# Editing a nanobody against a DUF1330 protein from Pelistega ratti

The target is a DUF1330 domain-containing protein from *Pelistega ratti*, and the sequence used here may be just one domain of it. The site is mostly helical, mixing greasy side chains with charged and polar ones. The binder is a 122-residue nanobody. All the structures and binding effects that follow are computed, and none is measured.

Target sequence: MAAYIVMHIEVSNPAQYEQYKVLSSLAMKAHDAKILVRGGEEIVLEGESLKRTVIMEFPSVKAAQSFYHSSQYRRARNVREGAAKVDMCIIQGI

Starting nanobody: EVQLQASGGGLVQAGGSLRLSCAASGSLPSDAILAWYRQSPGKERELVAKSVEGKTTYADSVKGRFTISNDAAKNTVDLQMNSLKPEDTAVYYCNADYVATLGGLPHAYDVWGQGTQVTVSS

This is the structural model for those sequences.
Amino acid sequence: MAAYIVMHIEVSNPAQYEQYKVLSSLAMKAHDAKILVRGGEEIVLEGESLKRTVIMEFPSVKAAQSFYHSSQYRRARNVREGAAKVDMCIIQGI
Amino acid sequence: EVQLQASGGGLVQAGGSLRLSCAASGSLPSDAILAWYRQSPGKERELVAKSVEGKTTYADSVKGRFTISNDAAKNTVDLQMNSLKPEDTAVYYCNADYVATLGGLPHAYDVWGQGTQVTVSS
């Protein structure tokens, strides 16, 4: 059953964040992540804006965990330091 | 930046075998994404096989018939193709995606070899 990484990001340094996006794309390719949403237009129906949203699909929770803790994504996370406020989780799909 | 050179293509009868080789101009990091893609006339380029740190992934159409392997000492990435079918006819490309440090900062590289033609006759 598929699992999902859901991210909500408030970008404070766009130039630095662009470097993160390059490295994270490589990590996504290495771990068979399927990008479903990457900063798409938000239509707020209730509550407050979730800012920038990224949703990635993985074959399993274990695969999503391997992606997050991988050397490829760790390098991306390091580059992101200080450039954005990130809320990020893994959600089991049905 | 590493450069890739693909070789080993040719004409082969259905049921035959070929071994493609991709030579890199220098060492690639151990976590590089190594891949073979193919493109038939009028179609999109498609992934055939991928290797990342020993984990391999294959297109369903080639699973059980093709094997990707790399030799870090020789800087090569090979694609062994067995039980070839006419629908395997395509230009085959090797690809490497990796991170290397330039000026103290990490940089991502996406490099492609020139294609090698594989033609499988019935």

Residues are numbered sequentially along each chain, not by an antibody scheme. The site runs along the target's helix from Q19 to H31, continues to the loop residue D32, and takes in Q72 and R75 on another helix.

Each variant is built from, and compared with, the best design so far, called the reference. Edits are always in the nanobody.

## 1. What does isoleucine do at position 53?

The edit is E to I at position 53 in CDR2, where the glutamate only grazes the target's S71 and Q72. Predicted binding is sharply reduced, and the variant has no reliable placement on the target. A greasy side chain may be unwelcome beside these polar residues, but such faint contacts do not explain so large an effect.

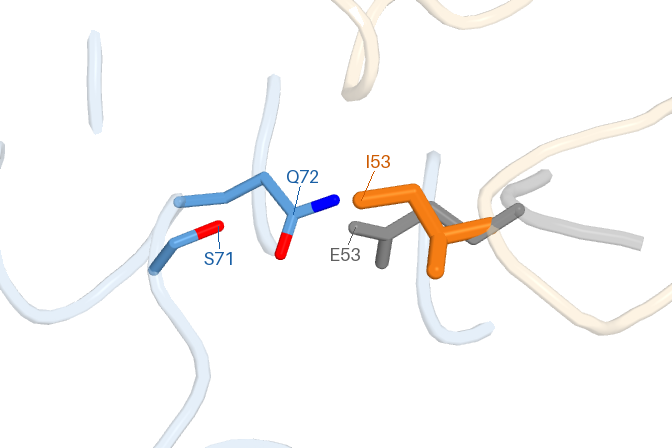
E to I at position 53 near the target's S71 and Q72, with the old side chain in gray, the new one in orange and target residues in blue. Only one of the repeated predictions is pictured each time, with dashes for its possible hydrogen bonds; the discussion ignores those that don't recur across predictions.

## 2. How do valine at 57 and threonine at 97 fare?

This variant combines T to V at position 57 in CDR2 with D to T at position 97 in CDR3. T57 brushes the target's D32, while D97 lies against the target's L26 and K29 and forms a salt bridge with that lysine.

Predicted binding is essentially unchanged, so the reference stays. V57 remains peripheral, and T97 keeps the packing and hydrogen-bonds to K29. The nanobody's D110 picks up a salt bridge to K29, which may make up for the one lost.

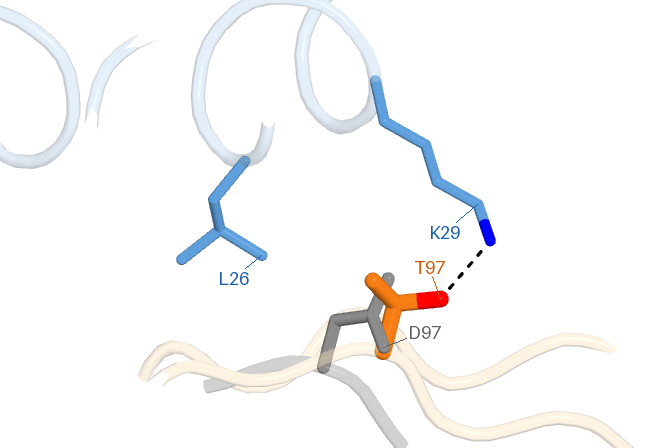
D to T at position 97, with the target's L26 and K29.

## 3. What happens with aromatic rings at 33 and 52?

The edits are I to Y at position 33 in CDR1 and V to W at position 52 in CDR2. I33 rests on the target's L26, K29 and A30, and V52 also meets A30.

The variant ranks far worse, with no trustworthy binding arrangement. Alanine's tiny side chain lets a partner come close to the helix, so large rings here may force the proteins apart. Either edit, or both, could be responsible.

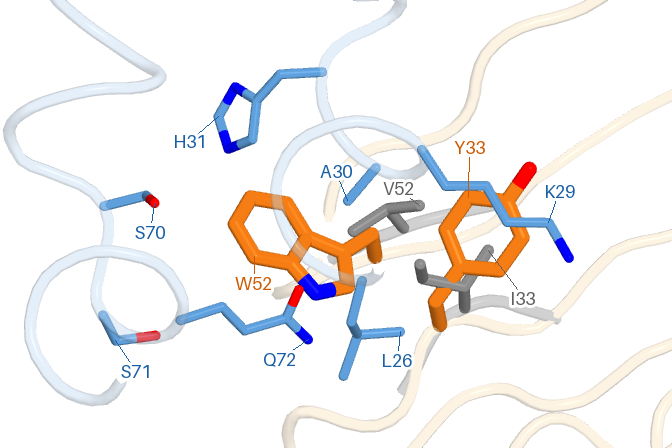
I to Y at position 33 and V to W at position 52, with target residues including L26, K29, A30 and Q72.

## 4. What about valine at 33 and leucine at 106?

Here I to V at position 33 accompanies P to L at position 106 in CDR3. I33 touches the target's L26, K29 and A30. P106 sits against the target's L23 and V79, and its backbone hydrogen-bonds to Q19.

The pair is predicted to strengthen binding, and this variant becomes the reference. V33 contacts L26 and A30, while L106 keeps the backbone bond and lies against Q19 and L23. Nearby, the nanobody's L105 gains contact with Q19 and its V99 with V22. CDR3 seems to settle more fully along the helix, though the credit cannot be divided between the edits.

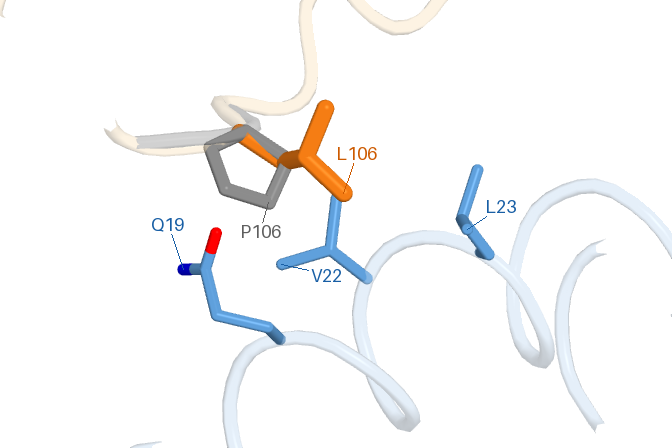
P to L at position 106 beside the target's Q19, V22 and L23, with the old binder laid onto the new pose.

## 5. How does the interface respond to asparagine at 50 and phenylalanine at 99?

The edits are K to N at position 50 in CDR2 and V to F at position 99 in CDR3. K50 forms a salt bridge with the target's D32 and a hydrogen bond to the backbone of K29. V99 nestles among the target's V22, L23 and L26.

Predicted binding falls steeply, and no dependable complex emerges. Asparagine lacks lysine's charge and reach, and phenylalanine may be too large for valine's place, but this variant cannot separate the two.

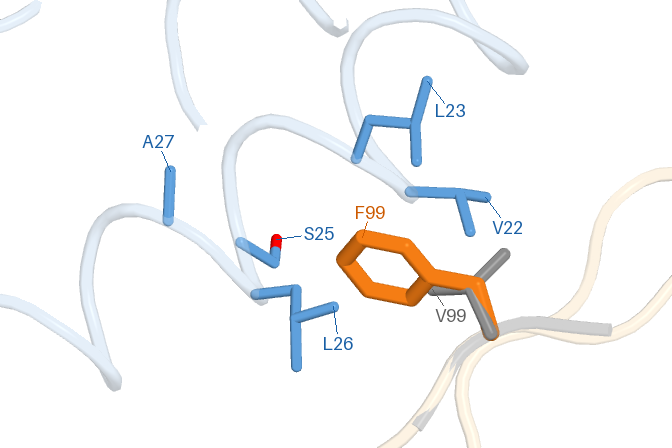
V to F at position 99 near the target's V22, L23 and L26, with the variant laid onto the earlier design's pose.

## 6. What does serine do at position 97?

The edit is D to S at position 97, whose aspartate leans on the target's K29 and pairs with its charge. The variant ranks about level with the reference and is not kept.

S97 hydrogen-bonds to K29, and the nanobody's N95 and D110 add a hydrogen bond and a salt bridge to the same lysine. As with threonine, neighbors appear able to cover for the missing charge.

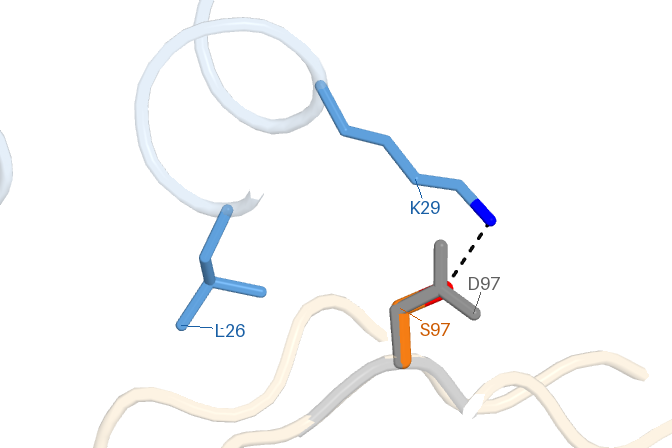
D to S at position 97, with the target's L26 and K29.

## 7. What comes of valine at 106 and tryptophan at 110?

Both edits are in CDR3: L to V at position 106 and D to W at position 110. L106 lies against the target's Q19 and L23, with a backbone bond to Q19, while D110 only skims K29.

The modelled interface deteriorates badly. V106 keeps the backbone bond and touches V22 and L23, but no longer rests against Q19. W110 finds no lasting contact, and the nanobody's V99 loses V22. Shorter reach at 106 or a loop disturbed by tryptophan could each be the cause.

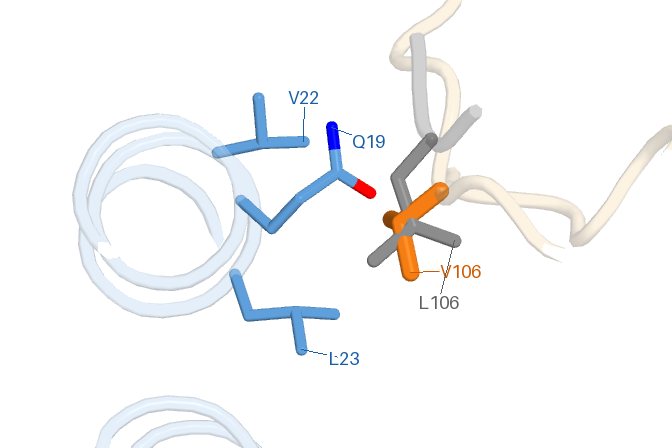
L to V at position 106, with the target's Q19, V22 and L23.

## 8. How does tyrosine fare at position 99?

The lone edit is V to Y at position 99, where valine meets the target's V22, L23 and L26. This variant is predicted to bind much more weakly.

Y99 still touches L23 and L26 but loses V22. The patch probably suits a compact aliphatic side chain better than a long ring with a polar tip. That also makes phenylalanine a plausible culprit in variant 5, without clearing the edit at 50.

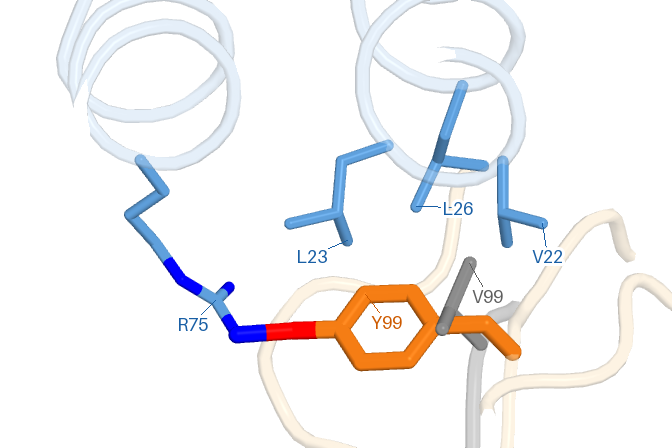
V to Y at position 99, with the target's V22, L23, L26 and R75.

## 9. What if position 110 loses its charge?

D to N at position 110 replaces an aspartate on the fringe of the target's K29 with a neutral residue of similar shape. Predicted binding holds steady, and the reference stays. N110 is just as marginal a contact, so the charge seems to contribute little while D97 is present.

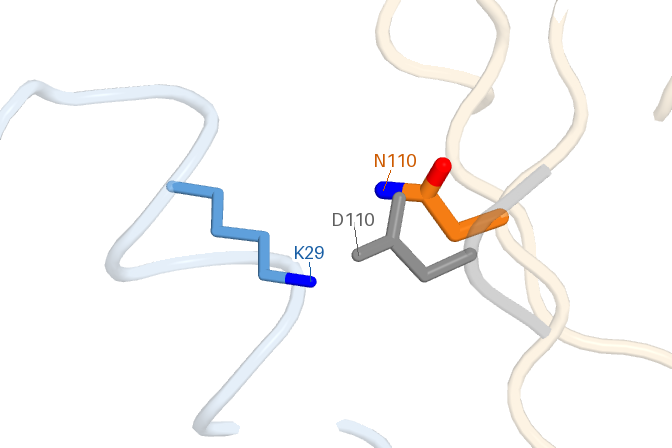
D to N at position 110, with the target's K29.

## 10. What do methionine at 33 and aspartate at 95 do together?

The edits are V to M at position 33 and N to D at position 95 in CDR3. V33 rests on the target's L26 and A30, and N95 makes only glancing contact with K29.

Together they are predicted to weaken binding. M33 touches K29 and A30 but leaves L26, and D95 forms no salt bridge. The longer methionine may fit less neatly, although the new charge could also matter.

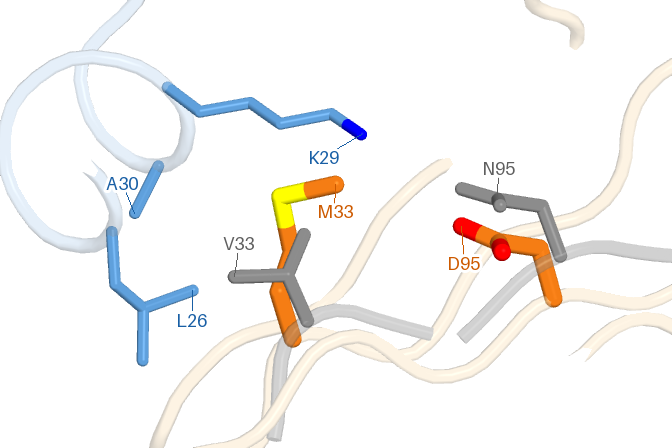
V to M at position 33 and N to D at position 95, with the target's L26, K29 and A30.

## 11. What does phenylalanine do at position 97?

The edit is D to F at position 97, removing the aspartate that lies against the target's K29 and forms a salt bridge with it. Predicted binding is improved, and this variant is the new reference.

F97 spreads across S25, L26 and K29, and the nanobody's framework residue Y37 now hydrogen-bonds to K29. The nanobody's V33 gives up L26, and its E53 loses hydrogen bonds to S71 and Q72. Lysine has a long hydrocarbon stem, and covering that stem and the adjacent leucine is probably worth more than an exposed salt bridge.

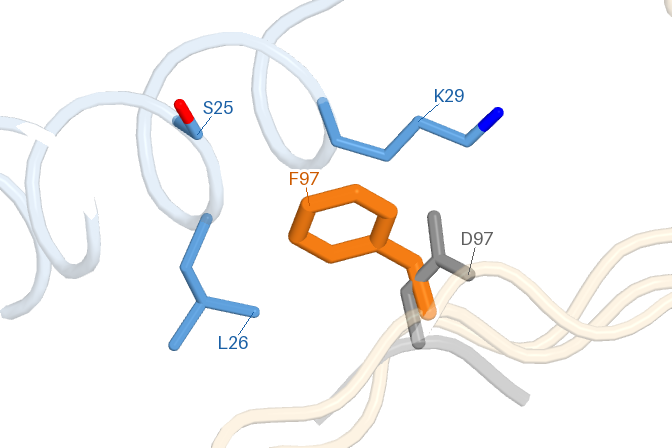
D to F at position 97, with the target's S25, L26 and K29.

## 12. How do proline at 52 and leucine at 97 compare?

This variant pairs V to P at position 52 with F to L at position 97. V52 touches the target's A30, and F97 spans S25, L26 and K29.

It ranks far worse. P52 contacts A30 and H31, L97 loses S25, and the nanobody's Y37 no longer bonds to K29. New contacts with the target's S70 to Q72 suggest that the nanobody shifts. Proline may distort CDR2, leucine may cover too little, or both.

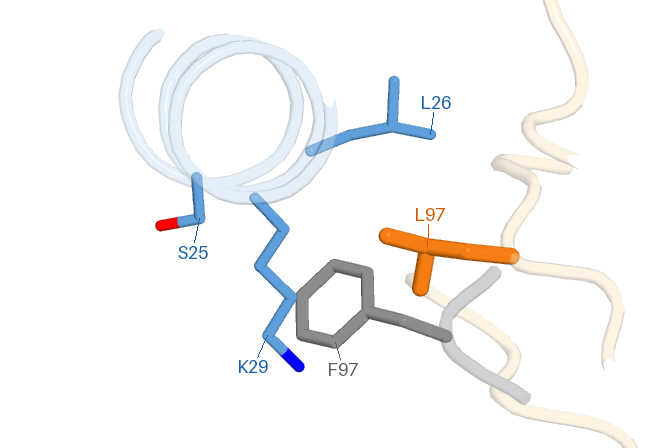
F to L at position 97, with the target's S25, L26 and K29.

## 13. What about glycine at 31 and isoleucine at 106?

The edits are D to G at position 31 in CDR1 and L to I at position 106. D31 forms a salt bridge with the target's R75. L106 now covers the target's Q19, V22 and L23 and keeps its backbone bond to Q19.

Predicted binding is about the same, so neither edit is carried forward. G31 loses the salt bridge and merely brushes L26, while I106 reproduces leucine's contacts. Unless the effects cancel, the bridge is dispensable and either isomer serves at 106.

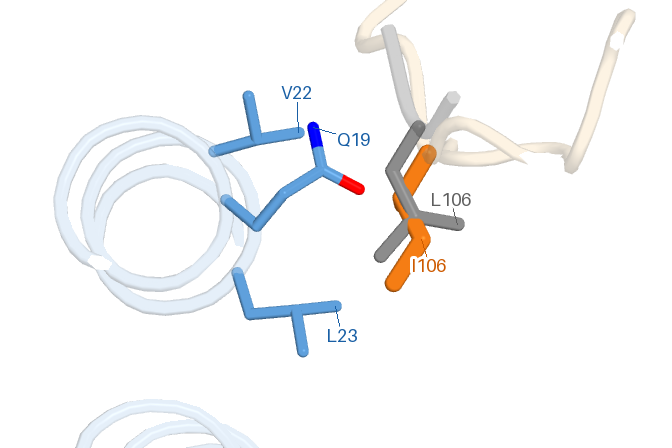
L to I at position 106, with the target's Q19, V22 and L23.

## 14. What does valine do at position 97?

The single edit is F to V at position 97, where the ring lies over the target's S25, L26 and K29. Predicted binding is greatly reduced.

V97 reaches only K29, and renewed hydrogen bonds from the nanobody's E53 to S71 and Q72 do not compensate. Valine offers neither the ring's breadth nor the polar bond to K29 that aspartate, serine and threonine make, which likely explains the drop.

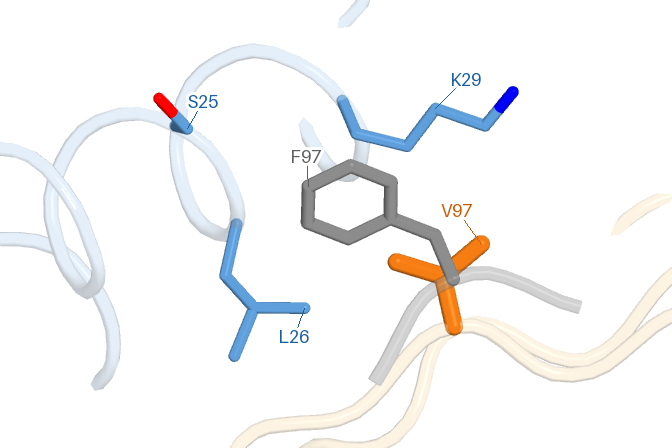
F to V at position 97, with the target's S25, L26 and K29.

## 15. How does aspartate at 95 fare by itself?

N to D at position 95 returns alone, in a reference where N95 hydrogen-bonds to the target's K29. The ranking hardly moves, and the edit is not kept.

D95 makes a salt bridge to K29, apparently an even trade given the cost of drawing charges out of water. This points toward methionine as the problem in variant 10, though the reference has since changed.

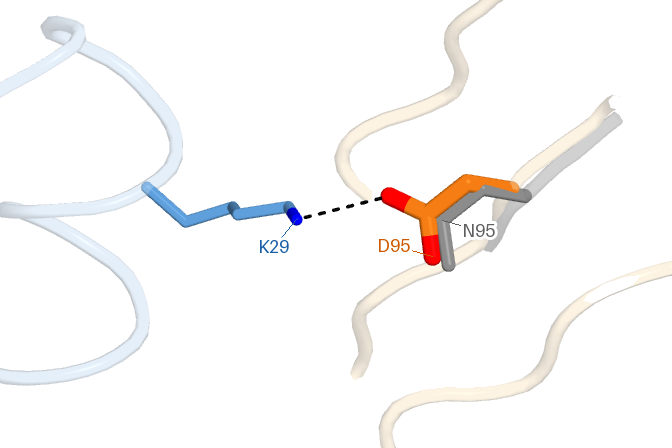
N to D at position 95, with the target's K29.

## 16. What does tyrosine do at position 53?

The edit is E to Y at position 53, where glutamate sits at the edge of the target's Q72. Predicted binding is unchanged, and the reference stands.

Y53 only grazes S71 and Q72. A negative charge therefore seems unnecessary in this design, and the contacts leave the earlier result with isoleucine unexplained.

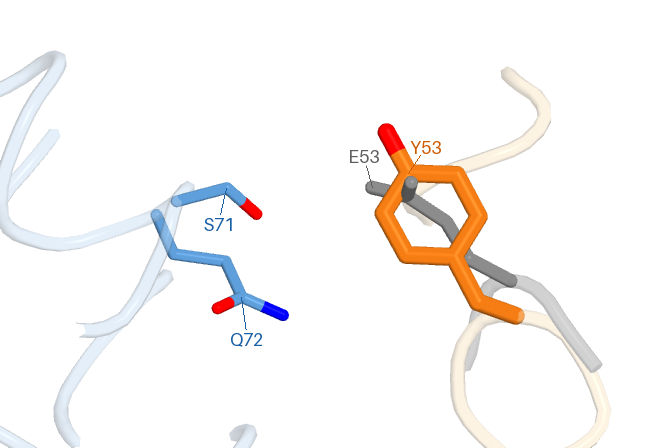
E to Y at position 53, with the target's S71 and Q72.

## 17. How does isoleucine fare at position 99?

V to I at position 99 adds one carbon to a side chain touching the target's V22, L23 and L26. The variant ranks alongside the reference, so valine stays. I99 meets the same residues, suggesting that the patch accepts slight growth in a branched aliphatic side chain without rewarding it.

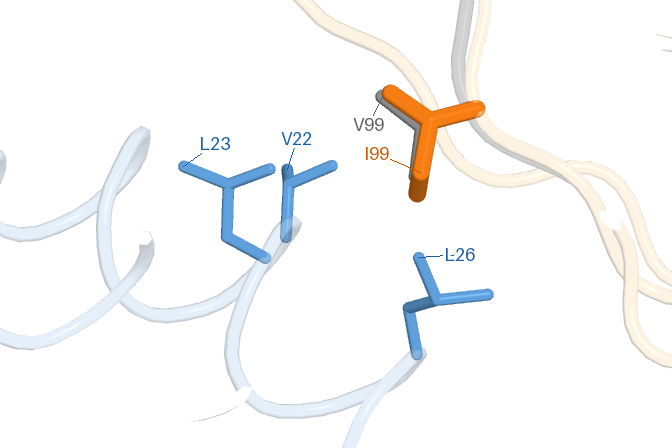
V to I at position 99, with the target's V22, L23 and L26.

## 18. What happens with proline at 106 and phenylalanine at 109?

The edits are L to P at position 106 and Y to F at position 109, both in CDR3. L106 covers the target's Q19, V22 and L23 and bonds to Q19 through its backbone. Y109 has no persistent contact with the target.

The variant is predicted to bind more weakly. P106 touches only Q19, without the hydrogen bond, and F109 stays off the target. The lost contacts make proline the likelier cause, though an indirect effect from 109 is possible.

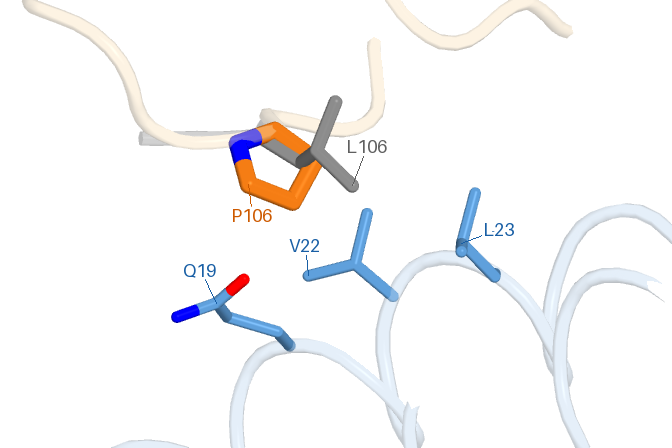
L to P at position 106, with the target's Q19, V22 and L23.

## 19. What does lysine do at position 107?

The edit is H to K at position 107 in CDR3, where histidine lightly brushes the target's V22. The modelled interface is no better or worse, and the reference is retained. K107 is equally peripheral, and its charge probably stays in solvent.

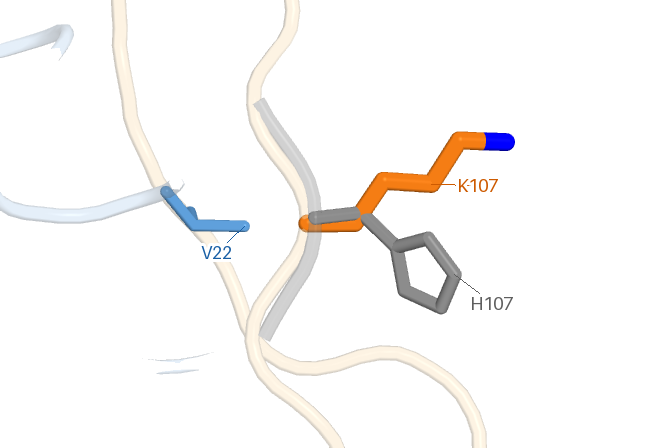
H to K at position 107, with the target's V22.

## What does this target want from a binder?

The best design is variant 11, which carries I to V at position 33, D to F at position 97 and P to L at position 106. It ranks far better than the start, and its predicted interface is confident.

Final nanobody: EVQLQASGGGLVQAGGSLRLSCAASGSLPSDAVLAWYRQSPGKERELVAKSVEGKTTYADSVKGRFTISNDAAKNTVDLQMNSLKPEDTAVYYCNAFYVATLGGLLHAYDVWGQGTQVTVSS

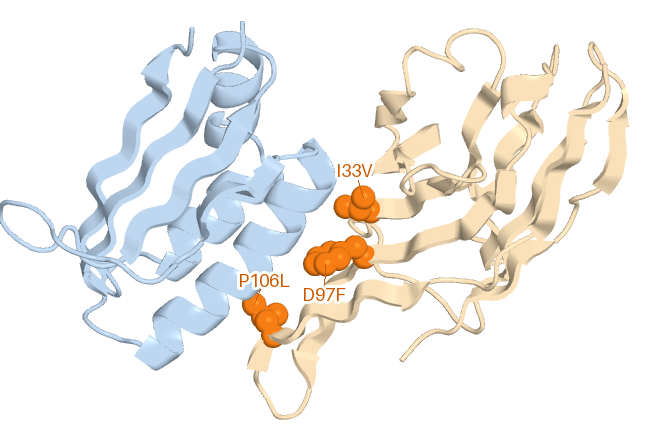
The whole final complex, with the target in pale blue, the binder in pale orange and the side chains that differ from the start as orange spheres.

The predictions favor a CDR3 that lays well-sized hydrophobic side chains along the target's helix. Position 97 does best with phenylalanine across S25, L26 and K29, the clearest gain from a single edit. Position 99 suits valine or isoleucine against V22, L23 and L26. Position 106 suits leucine or isoleucine over Q19, V22 and L23, with its backbone bonded to Q19 and the nanobody's L105 alongside.

Near the target's A30, the predictions favor compact valines at 33 and 52. Polar contacts complete the interface: the nanobody's Y37 and N95 bond to the target's K29, and its K50 reaches D32 and the backbone of K29 and A30. K50 is never edited alone, so keeping it is a precaution. Changing the charge at 31, 95, 107 or 110 brings no predicted gain.

The clearest things to avoid are tyrosine at 99, valine at 97 and, at least in the starting design, isoleucine at 53. Bulky residues at 33 or 52, phenylalanine at 99, leucine at 97, proline at 52, valine or proline at 106 and tryptophan at 110 also appear in variants that rank worse, but only in combination with another edit.